Q: A methionine on a helix, near a cluster of acidic side chains, marks this site on UPF0235 protein ENM57_03375 from a Desulfurococcaceae archaeon.

The target is: MTLWVCAVSDDLRNKIMSIIMRNASESGEGVVVTIRVEEDGEEGLFVESDELVYRTPATIGSGRENAALVSFLARTLRIPSSRIDVVYGARERVKRIMISGIDLEELVLKLLRVIRLI

The starting nanobody is: EVQLQESGGGLVQAGGSLRLSCAASGSPIFIYNIGWYRQAPGKQREVVAVIKPLGRTEYVDSVKGRFTISRDNAKNTVYLQMNSLKPEDTAVYYCNVVRSYRREPGEWGKGTLVTVSS

A model of the two together, with the target as the first chain:
Amino acid sequence: MTLWVCAVSDDLRNKIMSIIMRNASESGEGVVVTIRVEEDGEEGLFVESDELVYRTPATIGSGRENAALVSFLARTLRIPSSRIDVVYGARERVKRIMISGIDLEELVLKLLRVIRLI
Amino acid sequence: EVQLQESGGGLVQAGGSLRLSCAASGSPIFIYNIGWYRQAPGKQREVVAVIKPLGRTEYVDSVKGRFTISRDNAKNTVYLQMNSLKPEDTAVYYCNVVRSYRREPGEWGKGTLVTVSS
Repeated sequence: MTLWVCAVSDDLRNKIMSIIMRNASESGEGVVVTIRVEEDGEEGLFVESDELVYRTPATIGSGRENAALVSFLARTLRIPSSRIDVVYGARERVKRIMISGIDLEELVLKLLRVIRLI
Repeated sequence: EVQLQESGGGLVQAGGSLRLSCAASGSPIFIYNIGWYRQAPGKQREVVAVIKPLGRTEYVDSVKGRFTISRDNAKNTVYLQMNSLKPEDTAVYYCNVVRSYRREPGEWGKGTLVTVSS
């Protein structure tokens, strides 16, 4: 392994941060994050094509995918579920999630530790 | 944890110009709201300019058209270009993270003194 591999890893981290920033919007109470939900056998949060993608075994439109997403974010970000709300797209694949009581940079750093790459 | 260091202050005649630098280490500067603040003798510290992660800028009325905040992500640095300086701009200038809800900024640095003589 060479210094080139380390430089690519740093560039990838900054790319992921930039993608998170483009899918997040500051609010007076916290941050609104745009996440696309996909049905899949294994749960996780990913970056695909400049989007944040949550994959879940739950069926889209059932309401279970919303509960799964909120539970996943609460667990992995260590934020109480009472501070996490689906504020748009409850029946859609693309959802907007309000996370209250958090600054944008704090959320970016937390999401960076959670995101998996394909 | 981002760490910020101010530099570029000095003595300048009224009508002159200075450029202040806010160099960041420990974290990429582009994920933060960064503000320049100033504190004149006997007054409270006040924000004068802010740059947001996606590049939007905001200024207080007293410096609009004279001061320009900018960011160089490759150098991990935020700048304040101060033109048409007036004696009332004399202050210690600080940079810090600006929080989107009522949280304290990070730790204050030593600042950089700007003195504008008539």

How do they meet?

A: Structures and outcomes here all come from computation rather than experiment, and numbering is sequential along each chain. The binder's CDR1 and CDR2 loops cover target Met17 and Met21, while CDR3 faces target Asp103, Glu105 and Glu106. Each trial mutates the best binder so far, the parent sequence.

Q: Is p.Tyr101Trp a better, worse or equivalent binder?

A: Better, as predicted, and it becomes the parent sequence. In CDR3, tyrosine rests against target Gly101 and Asp103. The larger tryptophan also reaches target Glu29 and Ile102, and its backbone hydrogen-bonds to Asp103. Binder Pro53 gains contact with target Leu104.

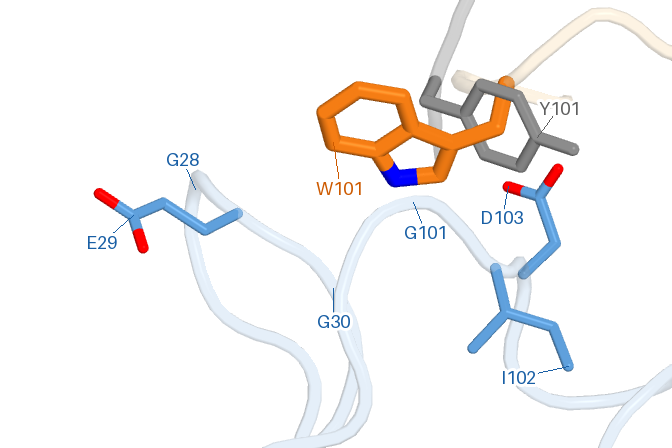
Mutation p.Tyr101Trp, old side chain gray and new orange, with target residues including Glu29, Gly101, Ile102 and Asp103 in blue. Here and below, any dashes link polar atoms that lie close in one sampled model; only those that persist from model to model count as bonds in the text.

Q: Does p.Leu54Lys + p.Arg99Gly bind more tightly or more loosely?

A: Far more loosely, in the prediction, with no reliable placement. In the parent sequence, CDR2 Leu54 touches target Arg22, and CDR3 Arg99 forms a salt bridge with target Glu105. Lysine brings like charges together and glycine cannot form the bridge; either could be responsible.

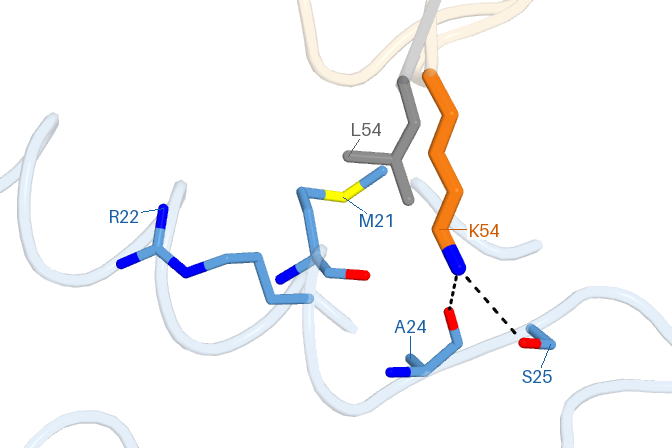
Mutation p.Leu54Lys beside target Met21, Arg22, Ala24 and Ser25.

Q: Choose a label for p.Ile31Leu: beneficial, detrimental or neutral.

A: Predicted to be strongly detrimental. Ile31 in CDR1 nestles among target Met17, Met21, Glu105 and Leu109. Leucine is similarly greasy but branches farther from the backbone, and no convincing complex emerges, suggesting that shape matters here.

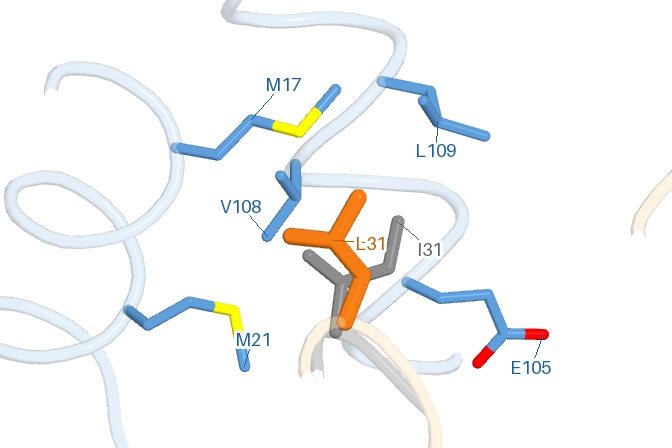
Mutation p.Ile31Leu among target Met17, Met21, Glu105 and Leu109.

Q: Does p.Ile31Val + p.Arg99His hold the target more tightly?

A: Seemingly not; its modelled grip loosens greatly, and its position is uncertain. Valine offers the target methionines less surface, while the short, mostly neutral histidine is a poor substitute for arginine opposite target Glu105. Their effects cannot be separated.

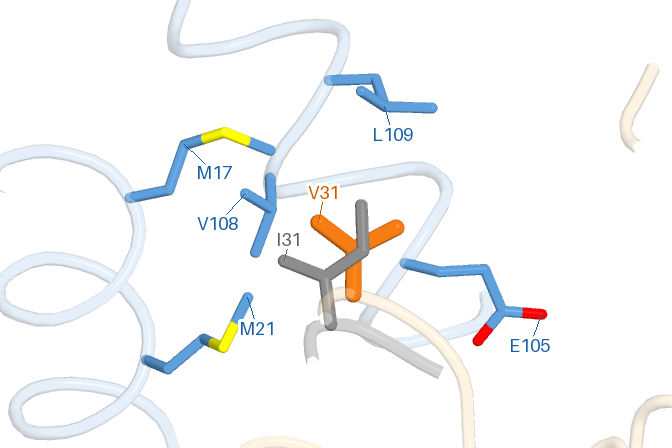
Mutation p.Ile31Val among target Met17, Met21, Glu105 and Leu109.

Q: Does p.Tyr32Leu leave binding intact?

A: No, it severely impairs predicted binding. The CDR1 tyrosine lies against target Glu105, whereas the leucine variant finds no dependable fit. A flat ring may suit that spot better than a branched chain.

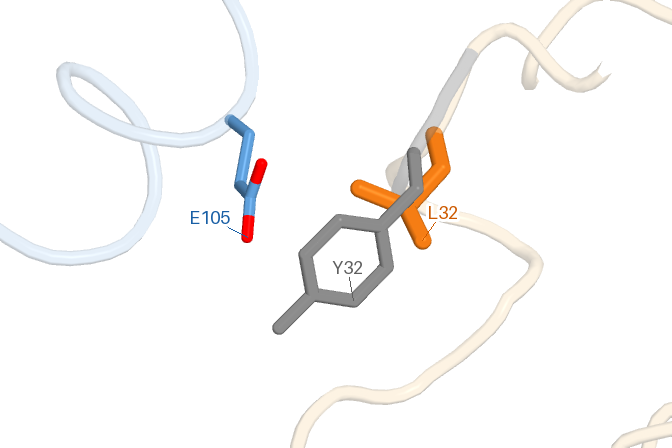
Mutation p.Tyr32Leu beside target Glu105.

Q: Evaluate p.Tyr32Phe: better, worse or equivalent?

A: A worse binder, by prediction. The ring still meets target Glu105, but binder Pro53 loses target Leu104, and binder Trp101 loses its backbone hydrogen bond to target Asp103. Tyrosine's polar hydroxyl may help seat the loops beside this acidic surface.

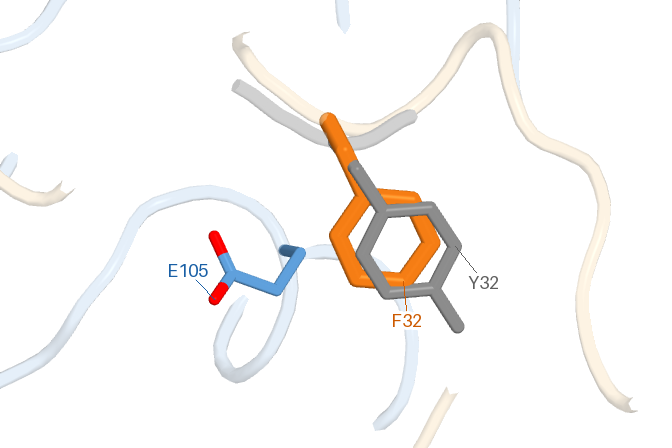
Mutation p.Tyr32Phe beside target Glu105.

Q: Is binding tighter or looser with p.Phe30Ile?

A: Predicted to be much looser. Phe30 in CDR1 covers Asn14 and Met17 on the target helix. The variant cannot be placed with confidence, perhaps because isoleucine lacks the ring's reach and broad face.

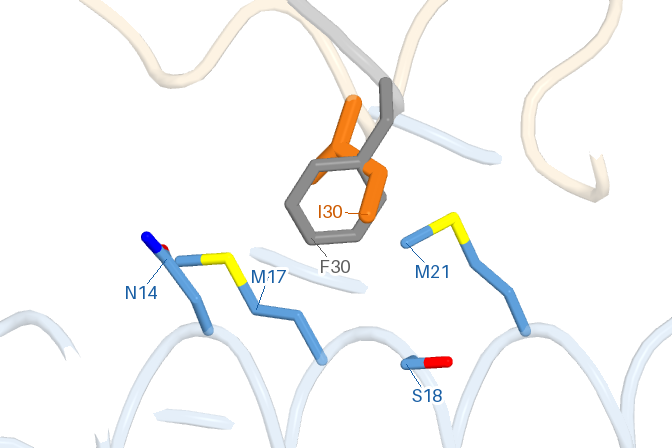
Mutation p.Phe30Ile against target Asn14, Met17, Ser18 and Met21.

Q: Which label fits p.Asn33Arg?

A: Strongly detrimental, as computed. Asn33 in CDR1 hydrogen-bonds to Glu26 on a target strand. Arginine offers a complementary charge, yet yields no trustworthy complex; it may be too bulky.

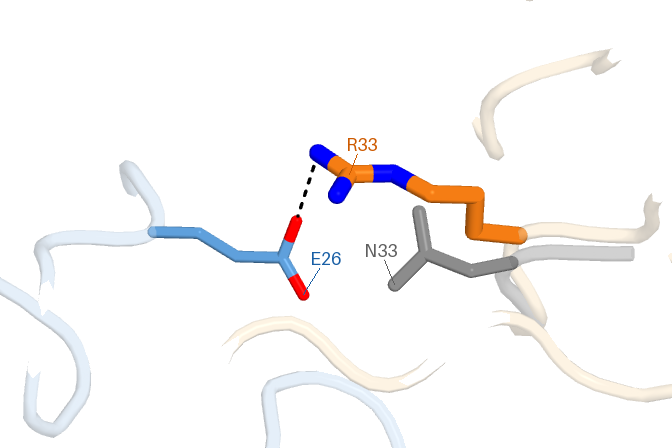
Mutation p.Asn33Arg beside target Glu26.

Q: Does p.Pro53Ala hold on more tightly?

A: Seemingly yes, by a large predicted margin, and it joins the parent sequence. The CDR2 proline presses on target Met21 and Leu104, which alanine only grazes. Neighbouring binder Leu54 now reaches Leu104, so a smaller, less constrained residue may let the loop settle better.

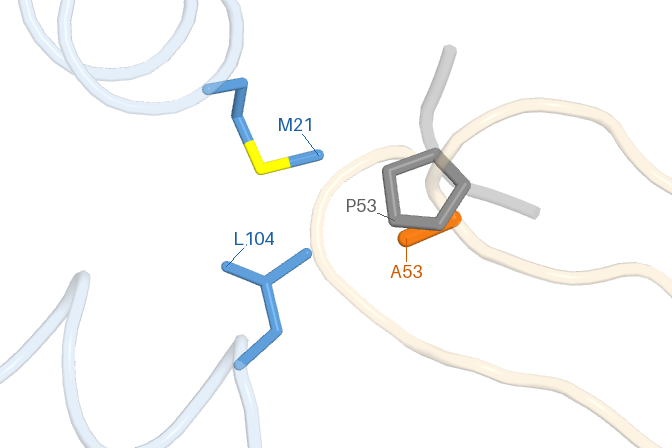
Mutation p.Pro53Ala near target Met21 and Leu104.

Q: Is binding intact after p.Ile29Val?

A: Yes, predicted binding is essentially untouched. Neither side chain at this CDR1 position makes lasting contact with the target, and the parent sequence keeps isoleucine.

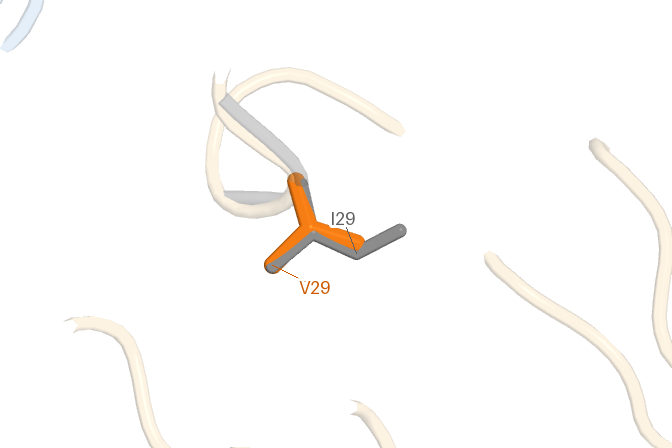
Mutation p.Ile29Val, with no target residue close enough to draw.

Q: Is p.Arg99Lys better, worse or equivalent?

A: A far worse binder, by prediction. Lysine keeps the salt bridge to target Glu105, and binder Ser100 even gains a hydrogen bond to target Asp103. The contacts do not explain the loss.

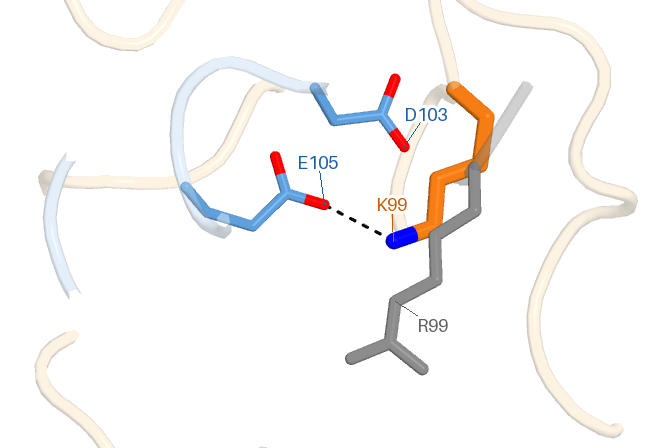
Mutation p.Arg99Lys beside target Asp103 and Glu105.

Q: Does p.Pro28His + p.Asn33Tyr bind more tightly or more loosely?

A: Far more loosely, as modelled, with no credible arrangement. Pro28 in CDR1 sits against target Asn14 and Met17, and binder Asn33 bonds to target Glu26. Both replacements are larger, and either might crowd the interface.

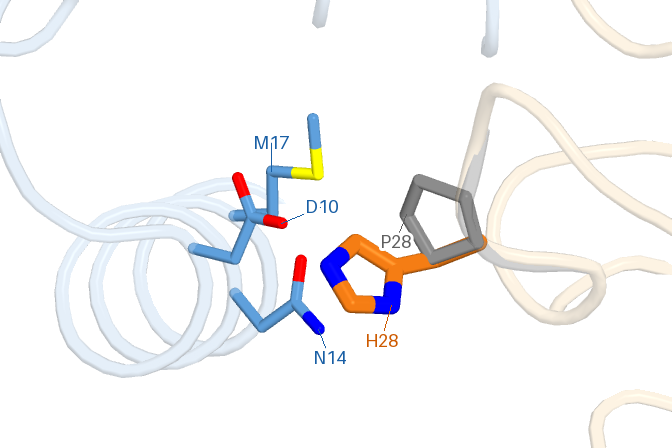
Mutation p.Pro28His near target Asp10, Asn14 and Met17.

Q: Is p.Tyr32His + p.Trp101Arg beneficial, detrimental or neutral?

A: Beneficial in the prediction, and both enter the parent sequence. Histidine keeps a polar ring against target Glu105. Arg101 has no stable contact, giving up tryptophan's packing on the target loops and its hydrogen bond to the backbone of target Ile102.

The rest of CDR3 rearranges its contacts: binder Ser100 hydrogen-bonds to target Asp103, binder Arg102 bonds to the backbone of target Gly101, and binder Arg103 gains a salt bridge to Asp103, while binder Arg99 loses its bridge to Glu105. This network may explain the gain, but neither mutation can be credited alone.

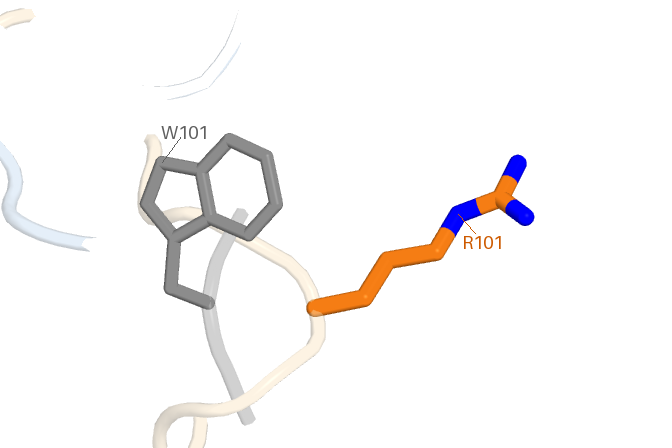
Mutation p.Trp101Arg, with no target residue close enough to draw.

Q: Does p.Phe30Ile + p.Arg103Tyr grip more tightly?

A: Seemingly not; its predicted grip loosens sharply, leaving no clear placement. Binder Phe30 covers target Asn14, Met17 and Met21, and binder Arg103 pairs with target Asp103, Glu105 and Glu106. Tyrosine lacks that charge, but p.Phe30Ile is damaging alone, so tyrosine's share is unknown.

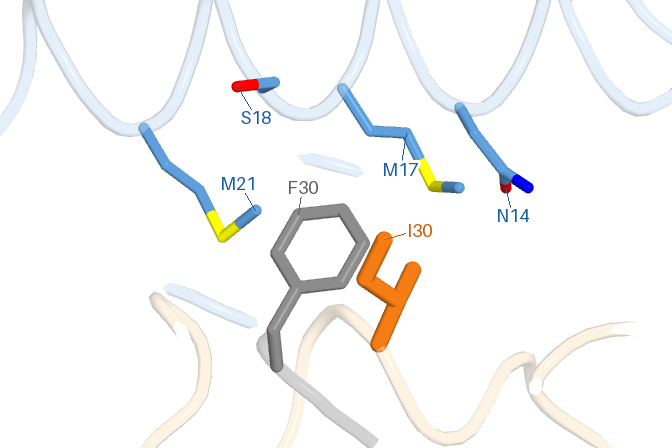
Mutation p.Phe30Ile beside target Asn14, Met17, Ser18 and Met21.

Q: Does p.Leu54Phe + p.Ser100Tyr leave binding intact?

A: No, computed binding suffers badly. Phenylalanine retains leucine's contacts with target Met21, Ser25 and Leu104, adding Ala24 and Glu26. Tyrosine, however, only brushes target Asp103, where serine hydrogen-bonds through both backbone and side chain. Other contacts shift both ways: binder Arg99 regains target Glu105, for example, while binder Arg102 releases target Gly101. The lost hydrogen bonds may outweigh the added packing, though neither mutation is isolated.

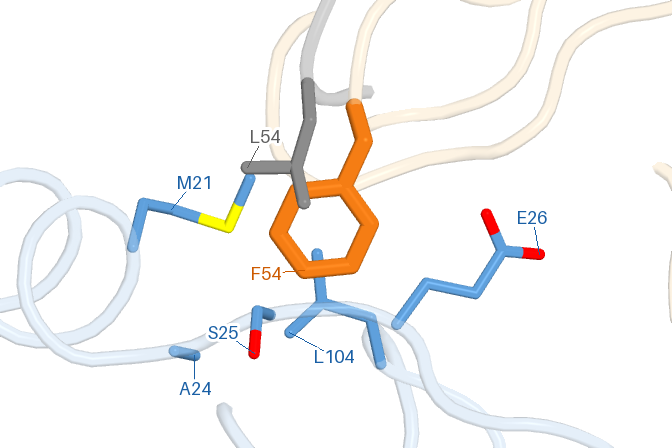
Mutation p.Leu54Phe among target Met21, Ala24, Ser25, Glu26 and Leu104.

Q: How does p.Leu54Thr compare with the parent sequence?

A: It is predicted to be a far worse binder. Leucine spans target Met21, Ser25 and Leu104, whereas the shorter, polar threonine scarcely reaches Met21. That probably leaves a hydrophobic patch poorly covered.

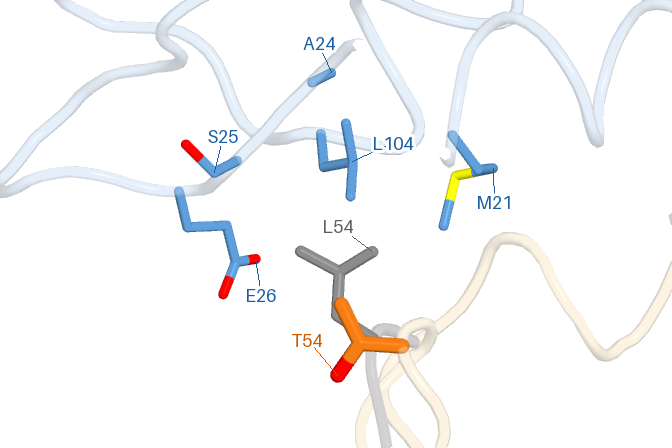
Mutation p.Leu54Thr near target Met21, Ser25 and Leu104.

Q: Is p.Ile31Tyr + p.Arg103Phe tighter or looser?

A: Much looser, as computed, with no well-defined complex. Tyrosine may overfill isoleucine's place by target Met17 and Met21, and phenylalanine cannot reproduce arginine's salt bridges to the target's acidic cluster. Either could suffice.

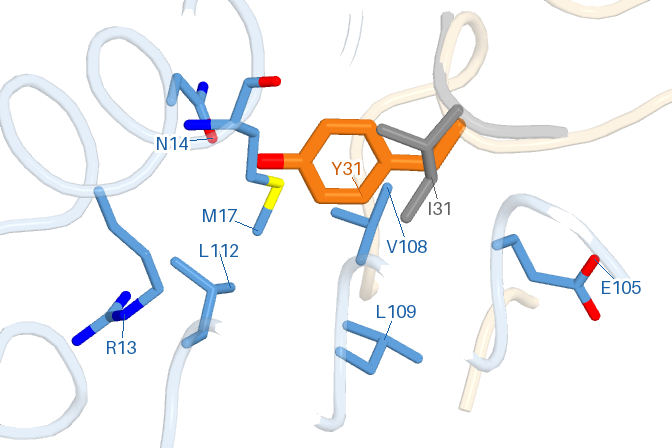
Mutation p.Ile31Tyr near target Met17, Glu105, Val108 and Leu109.

Q: Choose a label for p.Ile31Asn + p.Leu54Phe.

A: Strongly detrimental, by prediction, and the binding geometry is unresolved. Both original side chains touch target Met21. Asparagine brings a polar amide into largely greasy surroundings and phenylalanine adds bulk nearby, but their separate costs are unknown.

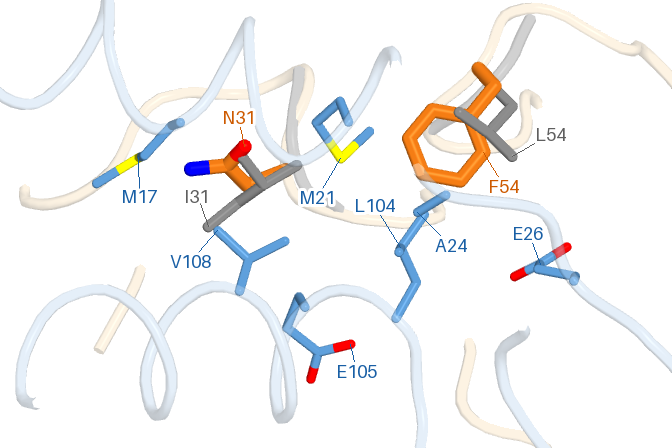
Mutations p.Ile31Asn + p.Leu54Phe around target Met17, Met21, Leu104 and Glu105.

Q: Which design is best overall?

A: The one carrying p.Tyr32His + p.Pro53Ala + p.Tyr101Arg relative to the start. It is predicted to bind far better, with a confidently modelled interface.

Its sequence is: EVQLQESGGGLVQAGGSLRLSCAASGSPIFIHNIGWYRQAPGKQREVVAVIKALGRTEYVDSVKGRFTISRDNAKNTVYLQMNSLKPEDTAVYYCNVVRSRRREPGEWGKGTLVTVSS

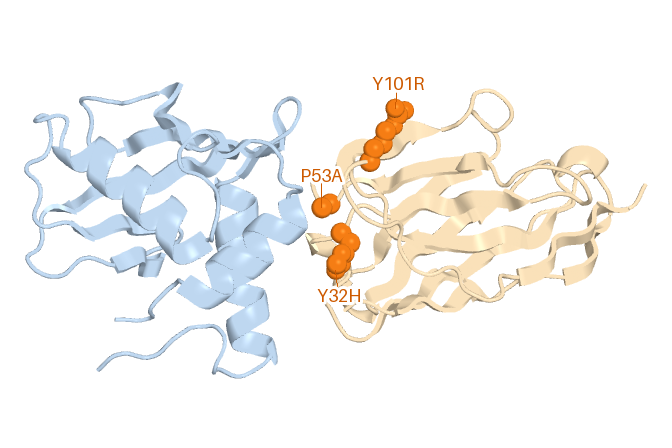
The final complex, target pale blue and binder pale orange, with side chains that differ from the start as orange spheres.

Q: What does this target want from a binder?

A: The predictions favor closely fitted hydrophobic cover over target Met17, Met21, Leu104 and Leu109, supplied by the binder's aromatic Phe30 and aliphatic Ile31 and Leu54, with a small alanine at 53. A polar ring at binder position 32 suits target Glu105.

The acidic surface favors hydrogen-bond donors and positive charge. Binder Ser100, Arg102 and Arg103 engage the cluster of target Asp103, Glu105 and Glu106, and binder Lys52 pairs with target Glu26, although no trial isolates these binder residues.

The predictions disfavor reshaping binder Ile31, removing the rings at 30 or 32, enlarging Asn33, or making 54 small and polar. Even conservative swaps, such as leucine at 31 or lysine for Arg99, carry a large predicted cost.